# Side-chain changes in a minibinder for a replicative DNA helicase

The most distinctive residue at this site was a glycine in the middle of a helix. Having no side chain, a glycine leaves the backbone exposed, and this one lay beside a second glycine and a turn away from a pair of alanines. Together they formed a low stretch of surface on the target, a sequence from a Bacillota replicative DNA helicase that may represent just one domain.

Target sequence: MQYTDAEAALIGGLISTYFFQPAVSASLKDAYSRVLEHLHQNALTSSDLQQIRKAVNFLMPMCQANRQTQRELMGVNARTTALLNGSR

The binder was a 66-residue miniprotein with two helices.

Starting design: MTKEERLKLLKELLDKHYNKNIDELTEKAKNYDKLSKEEKKELGDKLVQHYQDKIKDFKEYLKKAN

Predicted complex (target, then binder):
């Protein structure tokens, strides 16, 4: 089981939104780039999936007034959970 | 496109997404529970707009990376 191209785009937007730490370091950009490159290669690790879940949990409470975004994040969250649980 | 070219393009895209406006939103988000009801709504709307704008960029990235 893997993310679709549409889900990959959602995750790209999500990670870009979630990881606005003070001063984006080269190390932090490298870490985010690796998650997204692993996604592109269909080679996500458990650590990558945990980072995606953290990003979902960050944005979900703040998008309560936007039903489209809620549905998109819920879909990503459900697939991420299935991948973490080893459903194949 | 090579793996190195994709990774470079992805890093440039992440640099583009980082900007001063999102720093301001992030600072407000750190104290989200202390924001007024109106401030929470305004912050949420801006973060959702930012998220949706980034999806457009990543859709184009995926087309180029193929």
């Amino acid at each position: 089981m893997q993310y679709t191209d549409a889900e990959a785009a959602l995750i790209g937007g999500l990670i870009s939104t979630y990881f606005f730490q003070p001063a984006v370091s080269a190390s932090l950009k490298d870490a985010y780039s690796r998650v997204l490159e692993h996604l592109h290669q269909n080679a996500l690790t458990s650590s990558d999936l945990q980072q995606i879940r953290k990003a979902v949990n960050f944005l979900m409470p703040m998008c309560q007034a936007n039903r489209q975004t809620q549905r998109e994040l819920m879909g990503v969250n459900a697939r991420t959970t299935a991948l973490l649980n080893g459903s194949r | 496109m090579t793996k190195e070219e994709r990774l470079k393009l992805l890093k440039e895209l992440l640099d583009k997404h980082y900007n001063k406006n999102i720093d301001e939103l992030t600072e407000k988000a750190k104290n989200y529970d202390k924001l007024s009801k109106e401030e929470k709504k305004e912050l949420g709307d801006k973060l959702v707009q930012h998220y949706q704008d980034k999806i457009k960029d990543f859709k184009e990235y995926l087309k180029k990376a193929n």

Every structure and every shift in binding described here came from a computational prediction, and none was observed in an experiment. Each variant was built on the best design so far, called the working design, and compared with it.

## K3F

K3F weakened the modelled interaction. Near the start of the binder's first helix, K3 had rested against target E37, a natural pairing of a positive side chain with an acidic one. The phenylalanine variant could not be placed reliably, so the missing charge was only a possible explanation.

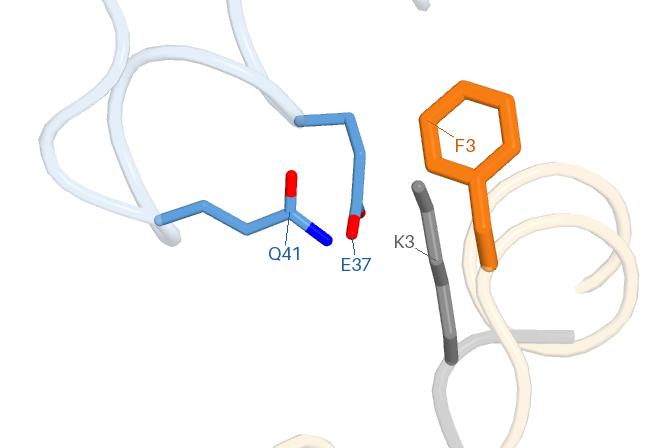
K3F beside target E37 and Q41, with the old side chain in gray, the new one in orange and target residues in blue. Throughout, dashed lines are the polar contacts of just the one model drawn; the description keeps to bonds found in a majority of the models.

## N66H

With N66H, the score was essentially unchanged, and the starting design stayed in place. The binder's last residue sat in a loop and only grazed target H40, whether it was asparagine or histidine. So marginal a contact probably offered little to gain or lose.

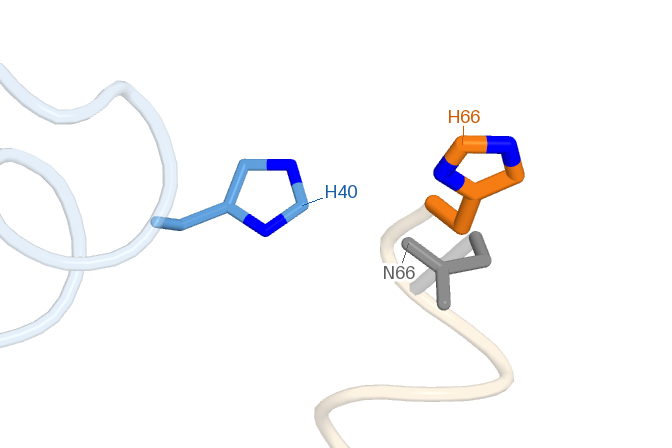
The binder's N66H change near target H40.

## F58L

F58L was inferior by the score. From the second helix, binder F58 had covered target A9, G12 and L36. Alanine and glycine offer little side chain of their own, so a partner has to supply most of the volume. Leucine may have been too small for that job, although the model gave no dependable structure to check.

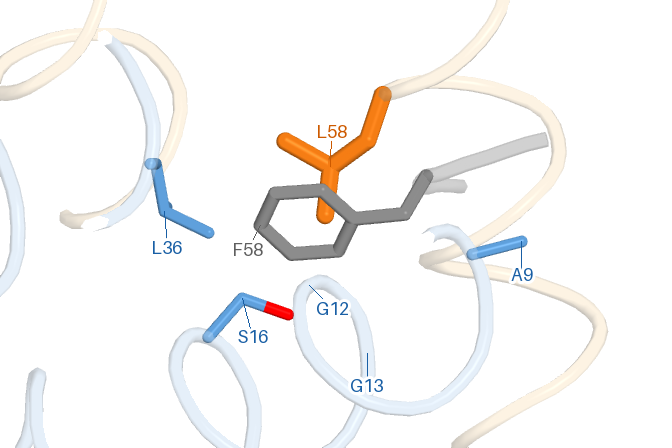
The binder's F58L change with target A9, G12, G13, S16 and L36.

## Y51H

The modelled interaction got weaker with Y51H. Binder Y51, in the second helix, had lain across target G13 and T69 and reached the target leucines L14, L59 and L73. Histidine's smaller, more polar ring plausibly suited this greasy pocket less well, but its placement remained uncertain.

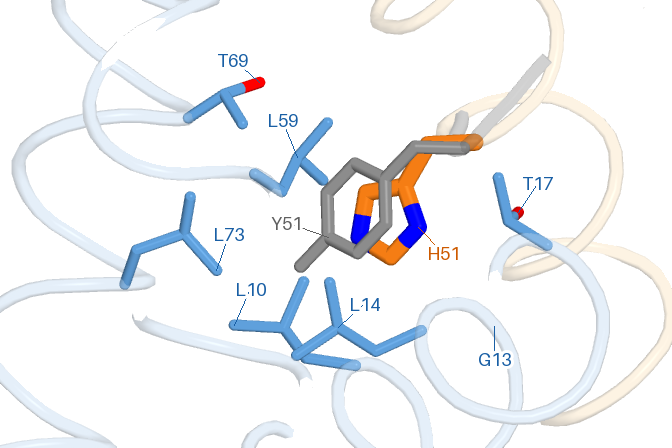
Y51H among target L10, G13, L14, T17, L59, T69 and L73.

## K54F

K54F proved superior by the score and entered the working design. The lysine, in the second helix, had touched target G13 and S16. Phenylalanine kept those contacts and extended to target G12, suggesting that a flat ring covered the exposed glycine backbone better than a flexible, charged chain.

The surroundings shifted too. Binder Y51 gained a hydrogen bond to target E72, binder I55 reached target G13, and the backbone of binder A65 bonded to target H40. Binder Q52 lost its hydrogen bond to target T69.

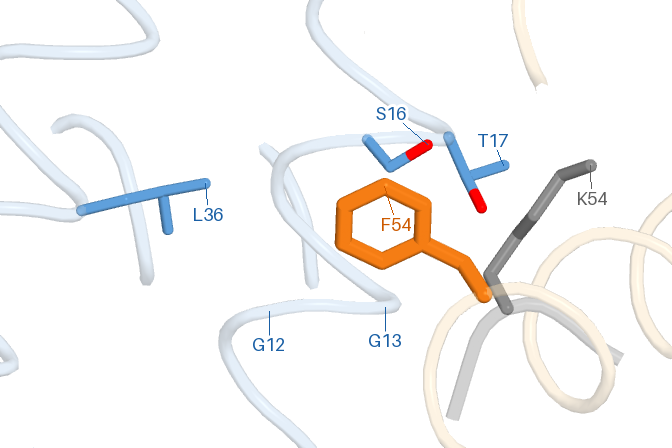
K54F with target G12, G13, S16, T17 and L36.

## T26I

T26I left the modelled interaction weaker than in the new working design. In the first helix, binder T26 had formed a hydrogen bond to the backbone of target F20 and touched target Q21 and P22. Isoleucine, which has no hydroxyl, leaned on the target's F58 instead. Elsewhere, binder L62 met target H40, but binder Y51 lost its bond to target E72. The new packing apparently did not repay the lost hydrogen bonds.

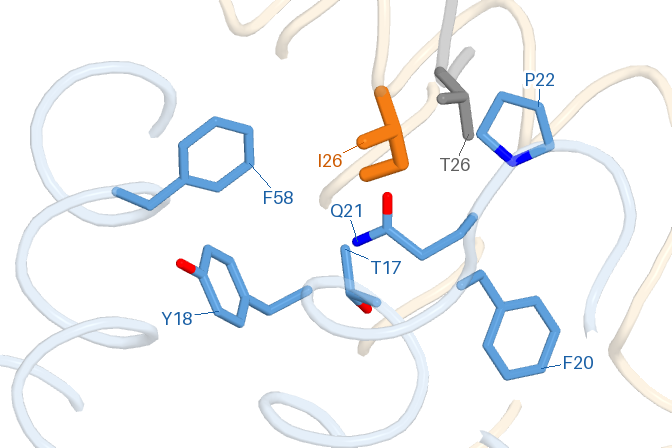
T26I near target F20, Q21, P22 and F58.

## F58V

By the score, F58V was far inferior. Binder F58 had spanned target A9, G12, L36 and L39, and with valine there was no trustworthy arrangement of the complex. Valine is short and also favors helices less than leucine does. The two substitutions together suggested that this position needed a ring's reach as well as its hydrophobicity.

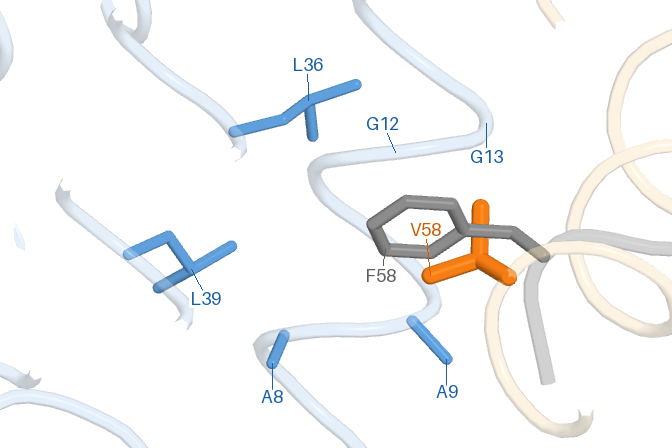
The binder's F58V change with target A8, A9, G12, G13, L36 and L39.

## V48W+Q52T+I55Y

The combination V48W+Q52T+I55Y made the modelled interaction much weaker. Along the binder's second helix, V48 had sat against target C63 and N66, Q52 had skimmed target N66 and T69, and I55 had fitted against target A9, L10 and G13. Two large aromatics could have crowded this face, but the model settled on no clear geometry, and this variant alone could not assign blame.

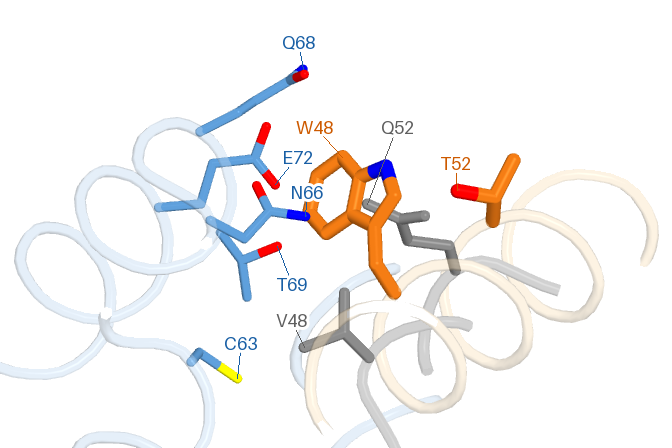
V48W+Q52T beside target C63, N66, Q68, T69 and E72.

## I55Y

On its own, I55Y was far inferior by the score. The compact isoleucine had nestled against target A9, L10 and G13, where a long tyrosine probably lacked room, though its position could not be established. This change was therefore enough to cause a large predicted loss, leaving the effects of V48W and Q52T unknown.

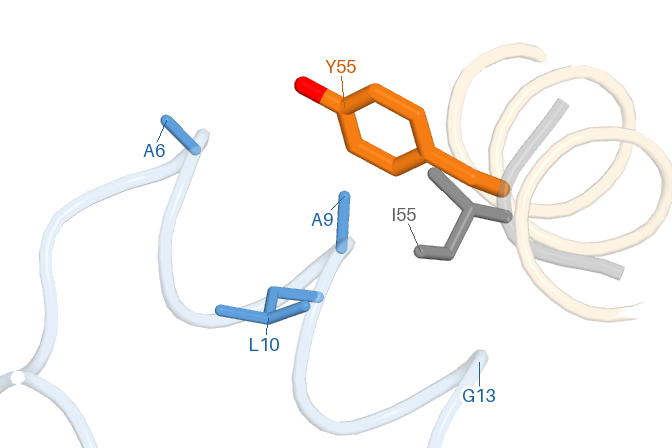
I55Y with target A6, A9, L10 and G13.

## K11E+L14M+Y51K

K11E+L14M+Y51K sharply weakened the modelled interaction. In the binder's first helix, K11 had held no steady contact and L14 had only brushed target F20, K29 and S33. Binder Y51, by contrast, had filled the leucine-lined pocket and bonded to target E72. Putting a charge among those leucines was the likeliest problem, but the changes were not separated and yielded no reliable structure.

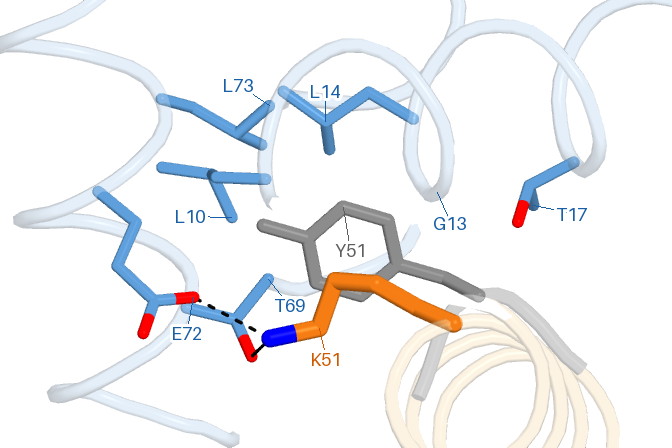
Y51K among target L10, G13, L14, T69, E72 and L73.

## F54L

F54L came out far inferior by the score. Binder F54 had covered target G12, G13 and S16, whereas the leucine variant could not be positioned with confidence. Phenylalanine had now outranked both lysine and leucine here, implying that its broad, flat shape mattered beyond the mere removal of a charge.

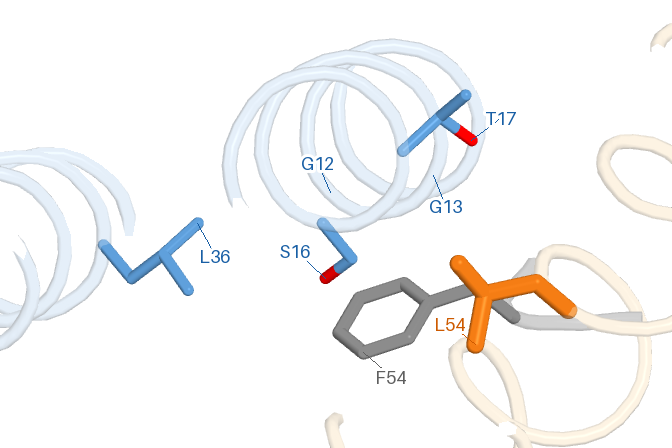
F54L with target G12, G13, S16, T17 and L36.

## L7Y+T26D+Y51F

With L7Y+T26D+Y51F, the modelled interaction became much weaker. Binder L7, in the first helix, had touched target E37, while binder T26 and Y51 had made hydrogen bonds to the target's F20 backbone and E72, respectively. Aspartate normally cannot donate such a bond, and phenylalanine lacks tyrosine's hydroxyl. Either loss could have mattered, as could the extra bulk at position 7, and the predicted complex was too uncertain to distinguish them.

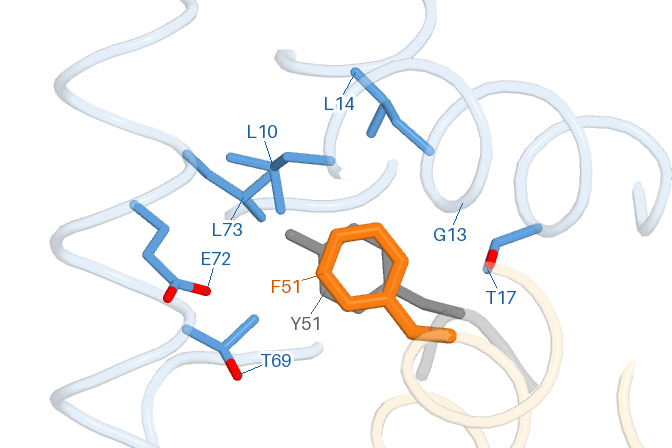
Y51F among target L10, G13, L14, T69, E72 and L73.

## R6L+H50F+I55V

The score rated R6L+H50F+I55V far inferior. Binder R6, in the first helix, had formed a salt bridge with target E37 and rested on target H40. Binder H50, in the second, had hydrogen-bonded to target S16 beside T17 and F20. Neither replacement could keep those polar bonds, and valine shortened the side chain facing target A9, L10 and G13. Without a credible bound structure, the cause stayed unresolved.

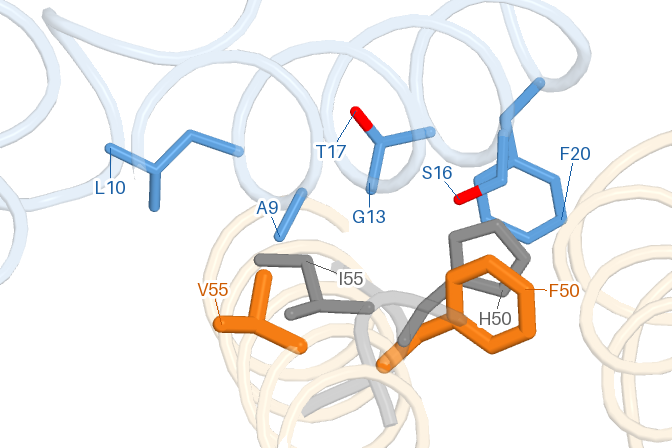
H50F+I55V with target A9, L10, G13, S16, T17 and F20.

## A29M+D45V+I55V

A29M+D45V+I55V made the modelled interaction much stronger, and all three changes joined K54F in the working design. Late in the first helix, binder A29 had touched target F58 and M62. The longer, flexible methionine kept both and also reached target F20. Binder position 45, in the second helix, made no lasting contact before or after, and V55 retained target A9 and L10 while giving up G13.

Elsewhere, binder L14 gained target S16 and L36, binder Y18 gained target F19, and binder L10 lost target S33. Fuller hydrophobic packing by methionine was an appealing explanation, but no single change could take the credit. The result did show that valine was tolerated at position 55, which pointed toward R6L or H50F as the previous variant's trouble.

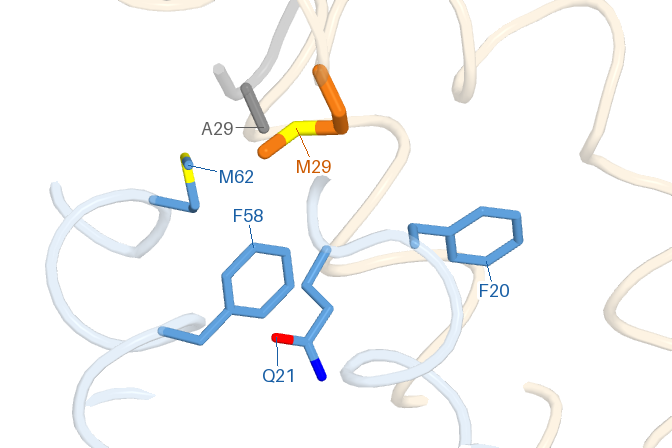
A29M beside target F20, Q21, F58 and M62.

## R6F

R6F was far inferior to the updated working design by the score. Phenylalanine lay against target L36, E37 and H40 but could not reproduce arginine's salt bridge to E37. Binder K3 formed its own bridge to that glutamate, evidently without making up the difference.

Binder H50 also lost a hydrogen bond to the backbone of target S16, while binder L14 and F58 let go of target L36 and A8, respectively. The arginine may have helped seat the whole binder.

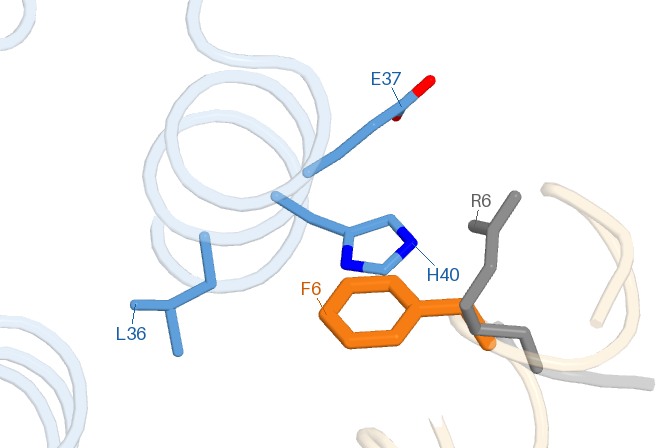
R6F with target L36, E37 and H40.

## Y18F

Y18F produced a weaker modelled interaction. Midway along the first helix, binder Y18 had contacted target F19, F20 and K29, and phenylalanine kept only F19. Binder I22 moved onto target F20, but binder L14 lost target S16, F19 and L36. Although the tyrosine had shown no hydrogen bond to the target, its hydroxyl may have helped orient the ring and the packing nearby.

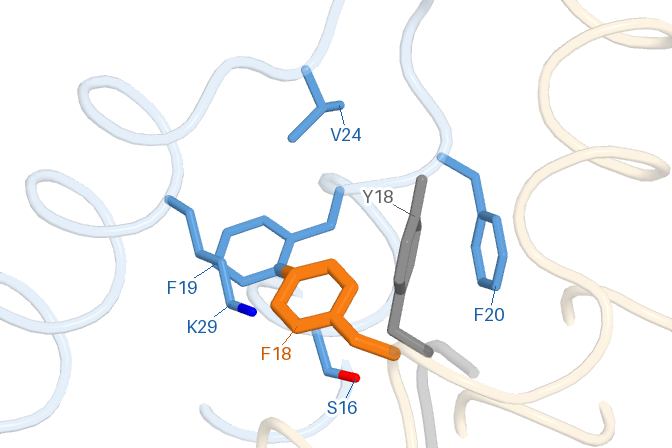
The binder's Y18F change near target S16, F19, F20, V24 and K29.

## I22K

I22K was far superior by the score and was carried into the working design. The contacts did not explain the gain: both residues at this first-helix position only grazed target F20. One possibility was that a largely exposed site suited a charged, helix-friendly lysine better than a hydrophobic isoleucine.

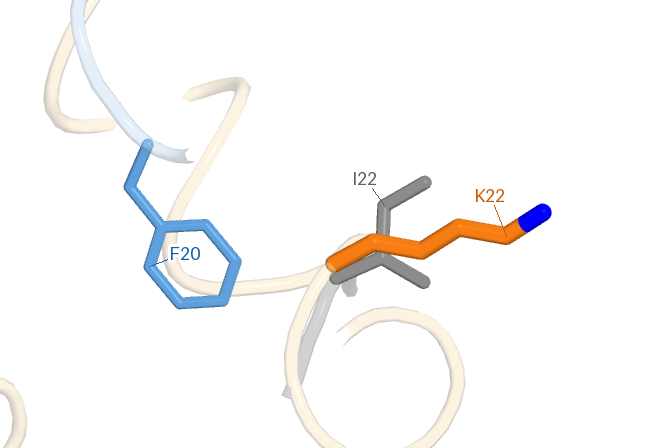
I22K beside target F20.

## K22F

After K22F, the modelled interaction was much weaker. Phenylalanine settled against target F20, which lysine had hardly reached. Binder Y18 gained a hydrogen bond to the backbone of target S16, and binder V48 reached target M62, yet binder L14 lost target S16, F19 and L36.

Y18F had shown a similar trade. In both variants, closer contact at binder position 22 came with poorer packing of binder L14, which may have been the more valuable interaction.

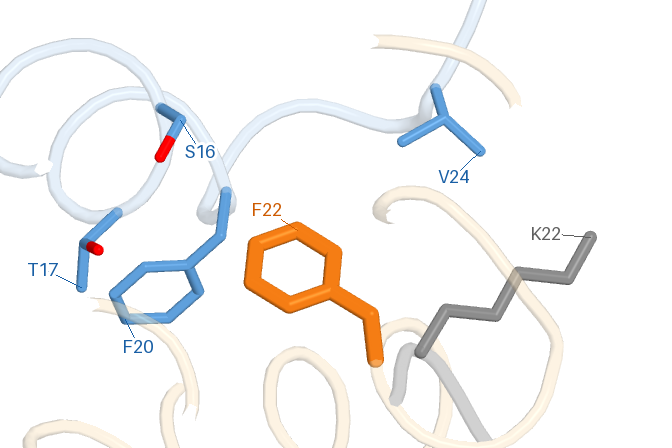
K22F with target S16, T17, F20 and V24.

## V55I

The reversal V55I left the score about level, so valine stayed. Isoleucine kept target A9 and L10 and regained G13, while binder Y51 lost target L10 and binder F58 and L62 lost target A8. Either branched residue seemed to fit. This suggested that the earlier three-change gain owed more to A29M, D45V or both than to I55V.

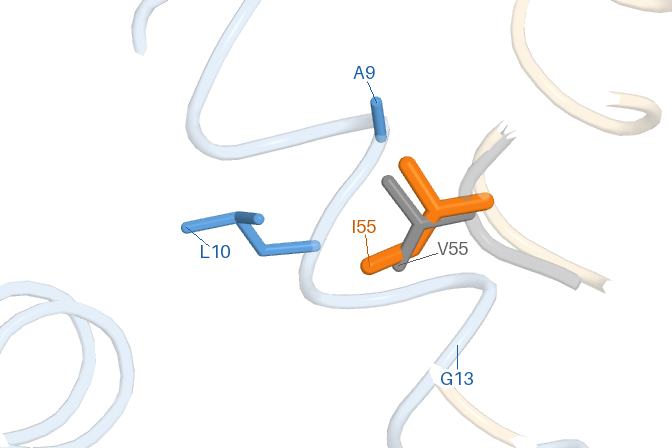
V55I with target A9, L10 and G13.

## The final design

The best design overall carried I22K+A29M+D45V+K54F+I55V. It was far superior to the start by the score, and its interface was predicted with confidence.

Final design: MTKEERLKLLKELLDKHYNKNKDELTEKMKNYDKLSKEEKKELGVKLVQHYQDFVKDFKEYLKKAN

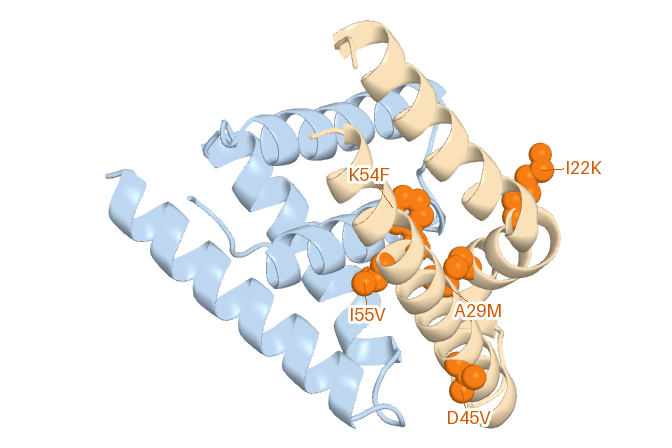
The whole final complex, with the target in pale blue, the binder in pale orange and side chains that differ from the start as orange spheres.

## What this target wants from a binder

The predictions favored broad aromatic rings over the target's glycine and alanine patch. On the binder's second helix, that meant phenylalanine at positions 54 and 58, where smaller aliphatic residues fell short, and tyrosine at 51, reaching the target's leucines and E72. Among these rings, position 55 suited a compact valine or isoleucine and fared badly with tyrosine.

Around that core, the model preferred to keep polar partners: binder R6 for target E37 and binder T26 for the backbone of target F20. Binder H50, bonded to target S16, probably belonged with them, though it was never changed alone. On the first helix, the favored design also had L14 packed against the target, tyrosine at 18, lysine at 22 and methionine at 29 against target F20, F58 and M62, although that methionine's contribution was never separated from D45V.

The predictions argued against shrinking the core rings, trading polar bonds for hydrophobic contact, or placing phenylalanine at binder positions 3, 6 and 22. Replacing a charged residue with a ring helped over the exposed glycines, while at those outer positions the model favored keeping the positive charge.